Editing a nanobody against the cyanophage Pam3 plug protein gp18

The starting design was a 117-residue nanobody modelled against the cyanophage baseplate Pam3 plug gp18 domain-containing protein. All structures and binding effects here were computed, and none was measured in a laboratory.

Target sequence: MAVRDYIPIEIDNIPELFEIDLAGRSYLFGINYAASEDLYSVDLYDINEVPIILGEKLVLNERLWSDFVNDQLPPIDIVPLDESGKEQCITKENFMKTVFLYVDDLSDEVQNPSLDNEVG

Starting design: EVQLVESGGGLVQPGGSLTLSCAASGFTFSDYGMAWYRQAPGKKRELVAYISIHGLTIYMKSVKGRFTISRDNAKNSVYLQMNSLRAEDTAVYYCAALGRNGINNYWGQGTLVTVSS

A model of the two together, with the target as the first chain:
């Protein structure tokens, strides 16, 4: 199993839209911050800037888009986590300091292992 | 001691190309995501490109299609291929190693890229 990656986000550049490759596909990923609610949210677009799902609230320990079934979503888990286990929620003070947006490699694109499926 | 040593900066004409290199030592290179940042005078530092330990890539929108980040774990090195350079790409470019939880980040000294006729 692959070791989990995280998405490096520059807090000072929010709101920001960047290109990211997830599970072999390219997306545009938008990060927003709502100061009145002290929350971060994610917008996901395809590479043509067509919205896939907008306004996903980041909630500590909750996978993004877990309530949705949509074949356009990347087949991987994205989850905000604090590996120390001490944080209770995501705030302006802890995001990208102790709480990070991790990417789990749970792709449904795993090749059939009975064939020569590894290119090393 | 950790070292990140950038090279490849210099003066180039608009539309030209440069390859930046960053040689790393003093840490387990394959355990770190690698990034190129840049800072122009009077501006905030900005992430130009990132490559994770598993090859996930991120590019700032203004360099998409012009710049390519790559890494070679056998050489402990990360590269930035910069094509179709513009005057607004003029900056000091920094190599960075981004650790888990963001608390063990390492930075190079920077290499100047000047795009000018």

Residues were numbered sequentially along each chain, not by an antibody scheme. The binder's CDR2 lay along a target strand, with T57 and Y59 hydrogen-bonded backbone to backbone with target D21 and E19. Binder L56 rested on target I20 and V103, and binder I58 on target P8, F18 and I20. Binder S52 and H54 hydrogen-bonded to target D5, while CDR3 reached target Y6, P8, E83, F100 and Y102. This was the first working design.

In round 1, H54→S/L98→R/N101→G came out behind the working design in the prediction. S54 still hydrogen-bonded to target D5 but lacked the histidine's packing. R98 only grazed target P8, where the leucine had rested, and G101 gave up a hydrogen bond to target Y102 and most contact with target F100. Thinner packing was a plausible cause.

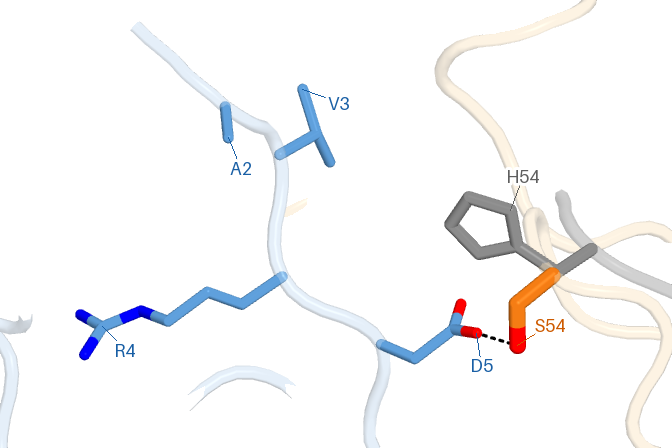
H54→S beside target V3 and D5, with the old side chain gray, the new one orange and target residues blue. Dashes in these pictures mark polar contacts in a single prediction; the discussion ignores those that don't recur across predictions.

In round 2, L56→V/Y59→N made the nanobody a far poorer predicted binder. It could not be placed reliably, so its new contacts were unknown. The shorter valine may have fallen short of target I20 and V103, though the edit at the strand-pairing position 59 could also have contributed.

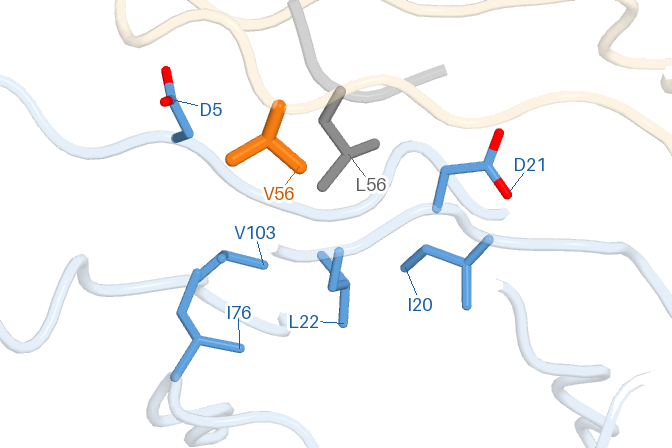
L56→V near target I20, L22 and V103.

In round 3, H54→Y/L56→N/G99→F was predicted to leave a much poorer binder, with no dependable binding geometry. The edits put a larger ring by target D5, a polar amide by the hydrophobic target I20 and V103, and bulk on a glycine whose backbone had bonded to target Y6. Any of these could have hurt.

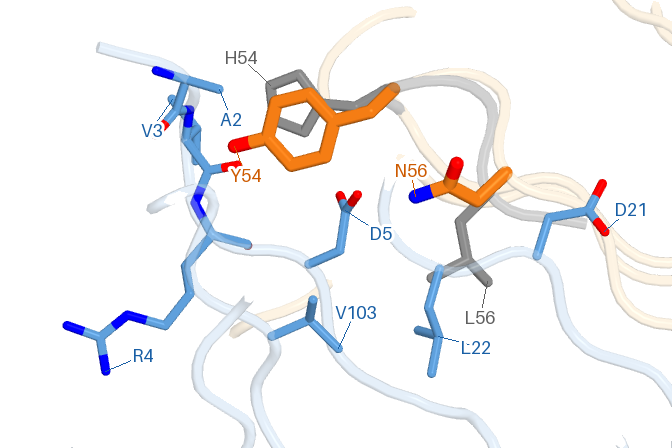
H54→Y/L56→N laid onto the earlier design's pose, near target D5, L22 and V103.

In round 4, L98→S severely compromised the predicted affinity. The leucine had lain against target P8, and the serine variant had no trustworthy placement. This lone edit suggested that a small polar side chain offered too little, either to the proline or to the shape of CDR3.

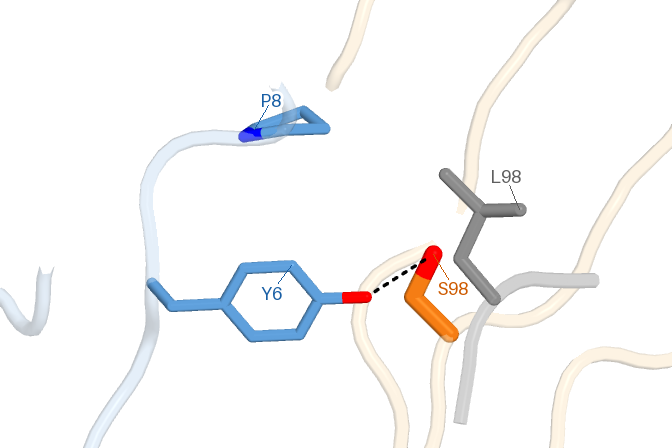
L98→S beside target Y6 and P8.

In round 5, the model indicated that H54→W/Y59→R/R100→K weakened the interface. The original residues had bonded to target D5, E19 and E83, respectively. Tryptophan may have fitted poorly beside target D5, but the variant's placement was too uncertain to show which contacts suffered.

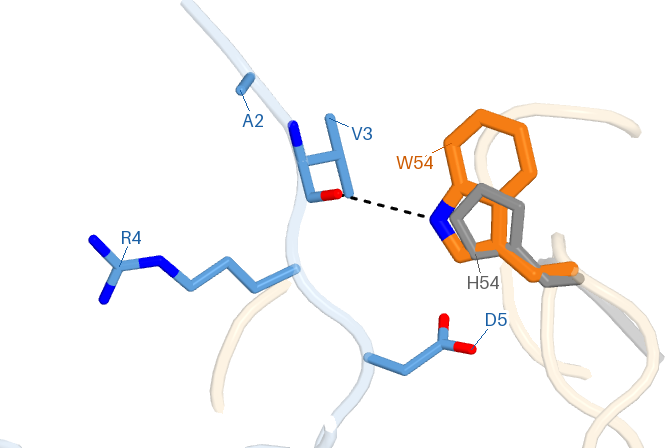
H54→W near target V3, R4 and D5.

After D31→R/H54→G/N101→L in round 6, the expected affinity was lower, and no clear pose emerged. Binder D31 had made no steady contact. Glycine removed the ring that met target D5, and leucine lacked the amide that had probably bonded to target Y102, so either change might have contributed.

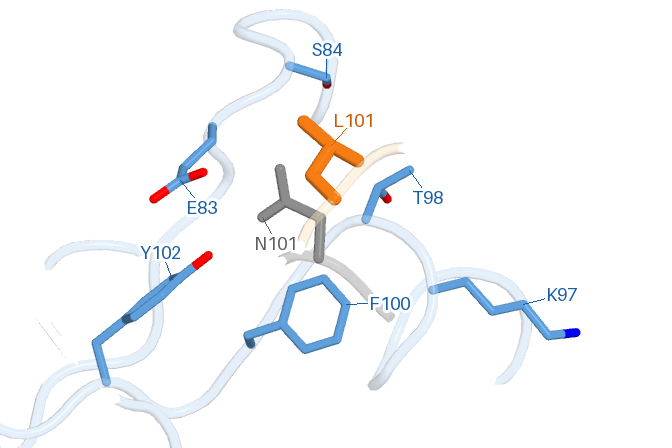
N101→L among target K97, F100 and Y102.

In round 7, H54→F/I58→Y/N101→I fell far behind the working design in the prediction. Two hydrogen-bonding side chains became nonpolar, and tyrosine may have crowded the isoleucine's site on target P8, F18 and I20. Without a credible pose, this remained conjecture. The starting design still stood.

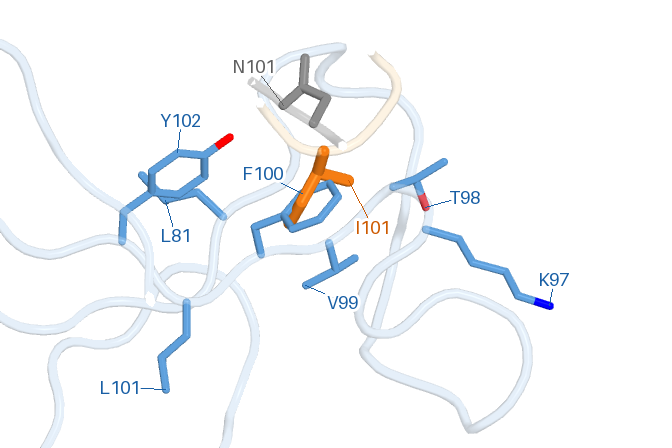
N101→I laid onto the earlier design's pose, near target K97, F100 and Y102.

In round 8, I53→P made the nanobody a better predicted binder. The isoleucine had packed against target V3, whereas the proline only brushed target V3 and D5, so contacts did not explain the gain. Proline restricts the backbone and may have steadied the CDR2 turn. The edit entered the working design.

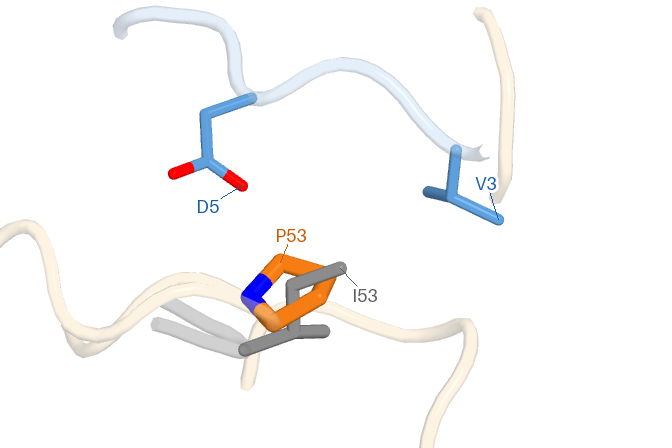
I53→P beside target V3 and D5.

In round 9, L56→M/Y59→K was predicted to improve binding. Where leucine had rested on target I20, the longer, flexible methionine reached target I7, I20, L22 and V103. K59 kept the backbone bond to target E19 and also lay against that acidic residue. Elsewhere, binder K64 gained contact with target I47, and binder L98 came away from target P8. Fuller hydrophobic coverage and better charge matching may both have helped, and both edits were carried forward.

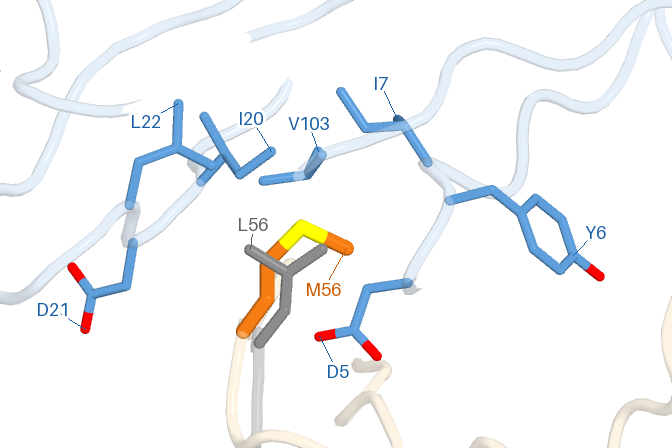
L56→M among target I7, I20, L22 and V103.

In round 10, G55→R/T57→W/I58→N gave a sharply reduced computed affinity, and the binder shifted. W57 occupied the hydrophobic patch around target I7, I20 and L22, while N58 took over the backbone pairing with target D21 from position 57. R55 found no steady partner. The packing of binder I58 disappeared, as did hydrogen bonds from binder S52 and H54 to target D5. The tryptophan's broad contacts apparently could not compensate for the slipped strand.

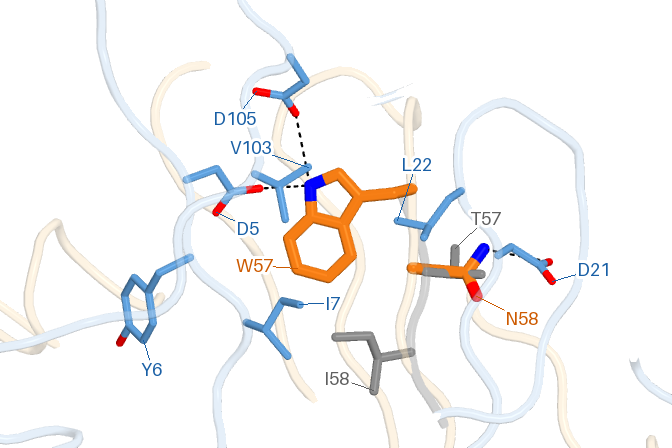
T57→W/I58→N near target D5, I7, D21 and L22, with the old binder laid onto the new pose.

In round 11, D31→L/L98→K/I103→D strengthened the modelled interface. In CDR1, L31 settled on target V3, which the aspartate had only skimmed. K98 restored packing on target P8 and added a salt bridge to target E10, a suitable pairing for a hydrocarbon stem with a charged tip. Binder Y37 and L47 also gained contact with target E10, while binder position 103 had no steady contact before or after. The edits' shares could not be separated, and all three joined the working design.

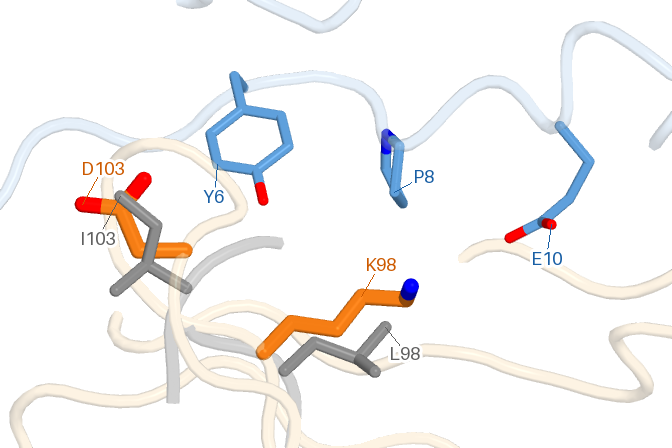
L98→K/I103→D with target Y6, P8 and E10.

After M56→G/N101→G in round 12, predicted affinity was far lower, and the binder could not be positioned with confidence. M56 had covered target I7, I20 and L22, while binder N101 by then only grazed target K97 and F100. Losing the methionine seemed the likelier cause, although both glycines could have loosened their loops.

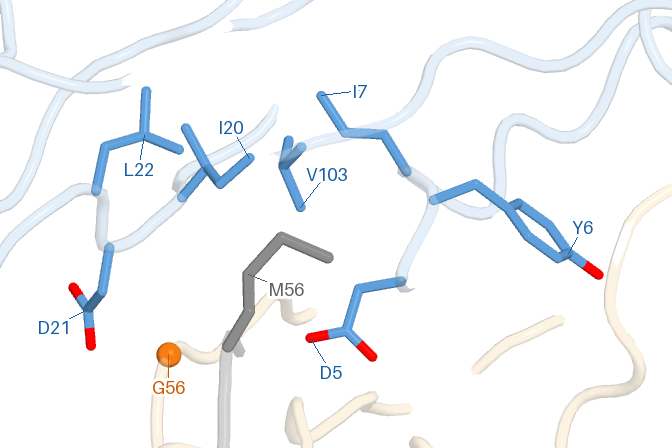
M56→G near target I7, I20 and L22.

In round 13, Y50→W/R100→S/G102→A was computed to trail the working design by a wide margin. W50 sat on target P8 as the tyrosine had, and both CDR3 positions made only glancing contacts before and after. However, binder H54 lost its packing and backbone bond with target D5, and binder M56 lost target I7, suggesting an indirect disturbance of CDR2.

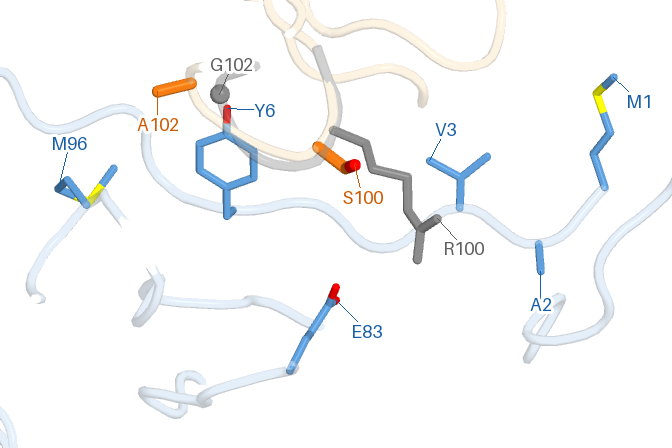
R100→S/G102→A near target V3, Y6, E83 and M96.

In round 14, M56→L/K59→Y, a return to the starting residues, made a far poorer predicted binder. Leucine touched target I20 and V103 but missed target I7 and L22. Y59 kept the backbone bond and packing with target E19, though without a positive charge, and binder K61 lost contact with target L17. This supported the value of M56 and K59 as a pair.

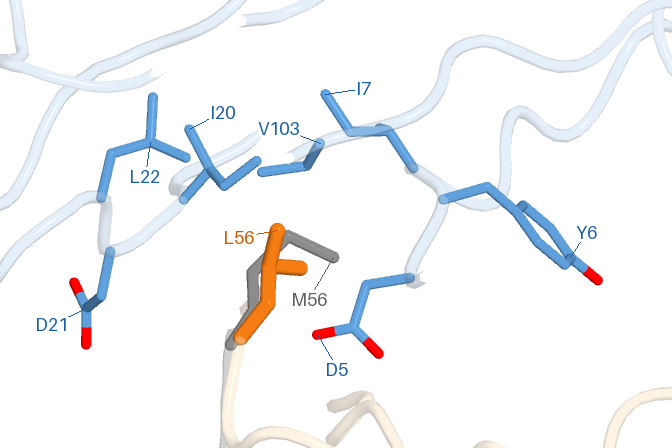
M56→L among target I7, I20, L22 and V103.

In round 15, P53→V/H54→R was predicted to leave a poorer binder. V53 packed against target V3, as the proline by then did, and added a backbone bond to target D5. R54 formed a salt bridge with target D108 but lacked the histidine's side-chain bond to target D5 and its contact with target V3. Those losses, or a looser turn, may have outweighed the new bonds.

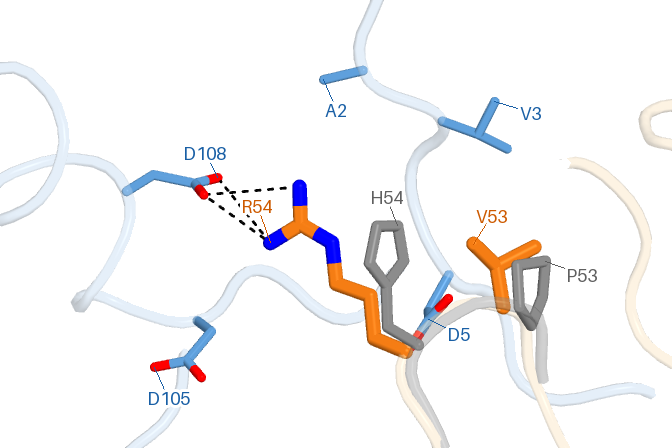
P53→V/H54→R near target V3, D5 and D108.

In round 16, G99→A left the predicted affinity about the same. The backbone bond to target Y6 faded to a light touch, while binder R100 gained packing on target Y6 and F100 and a hydrogen bond to target Y102. The changes seemed to cancel, and the working design kept its glycine.

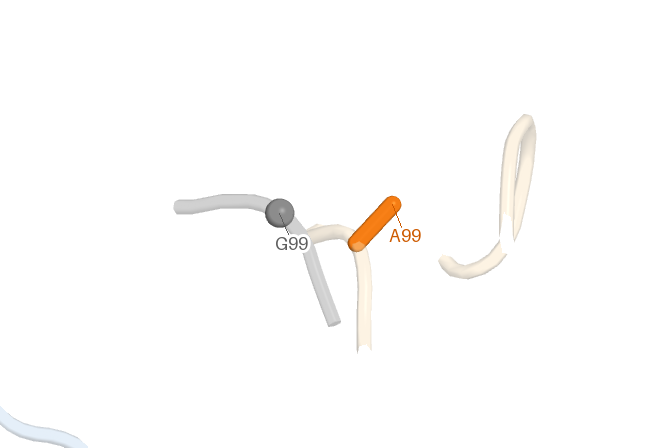
G99→A, with no target residue close enough to be drawn.

The best design overall carried D31→L/I53→P/L56→M/Y59→K/L98→K/I103→D, from rounds 8, 9 and 11. It was predicted to bind far better than the start, with a confidently modelled interface.

Final design: EVQLVESGGGLVQPGGSLTLSCAASGFTFSLYGMAWYRQAPGKKRELVAYISPHGMTIKMKSVKGRFTISRDNAKNSVYLQMNSLRAEDTAVYYCAAKGRNGDNNYWGQGTLVTVSS

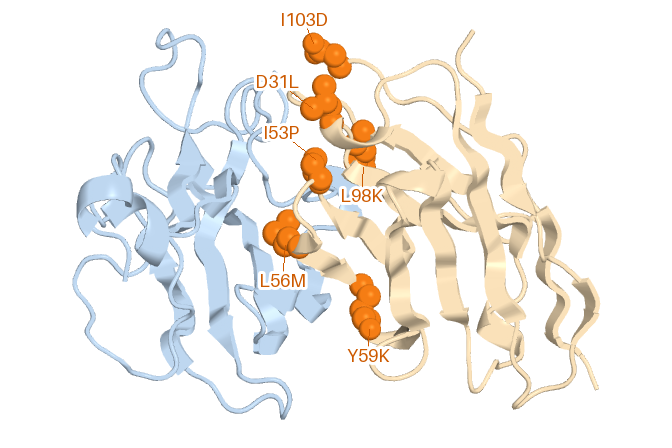
The whole final complex, with the target pale blue, the binder pale orange and side chains that differ from the start as orange spheres.

Against this target, the predictions favored an interface carried by CDR2, with the backbones of binder positions 57 and 59 paired to target D21 and E19. They favored a long, flexible hydrophobic side chain at binder 56, together with lysine at 59, and retained isoleucine at 58 over target I7, P8, F18 and I20. Around target V3 and D5, the preferred binder had proline at 53, hydrogen-bonding S52 and H54, and leucine at 31. Lysine at binder 98 suited both target P8 and E10, with framework Y37 and L47 also meeting that glutamate.

The predictions disfavored serine at binder 98 and, in combined edits, shorter or polar residues at 56, tyrosine or asparagine at 58, tryptophan at 50 or 57, and every replacement tried for H54. New contacts did not appear to pay when they cost the strand register or the hydrogen bonds to target D5.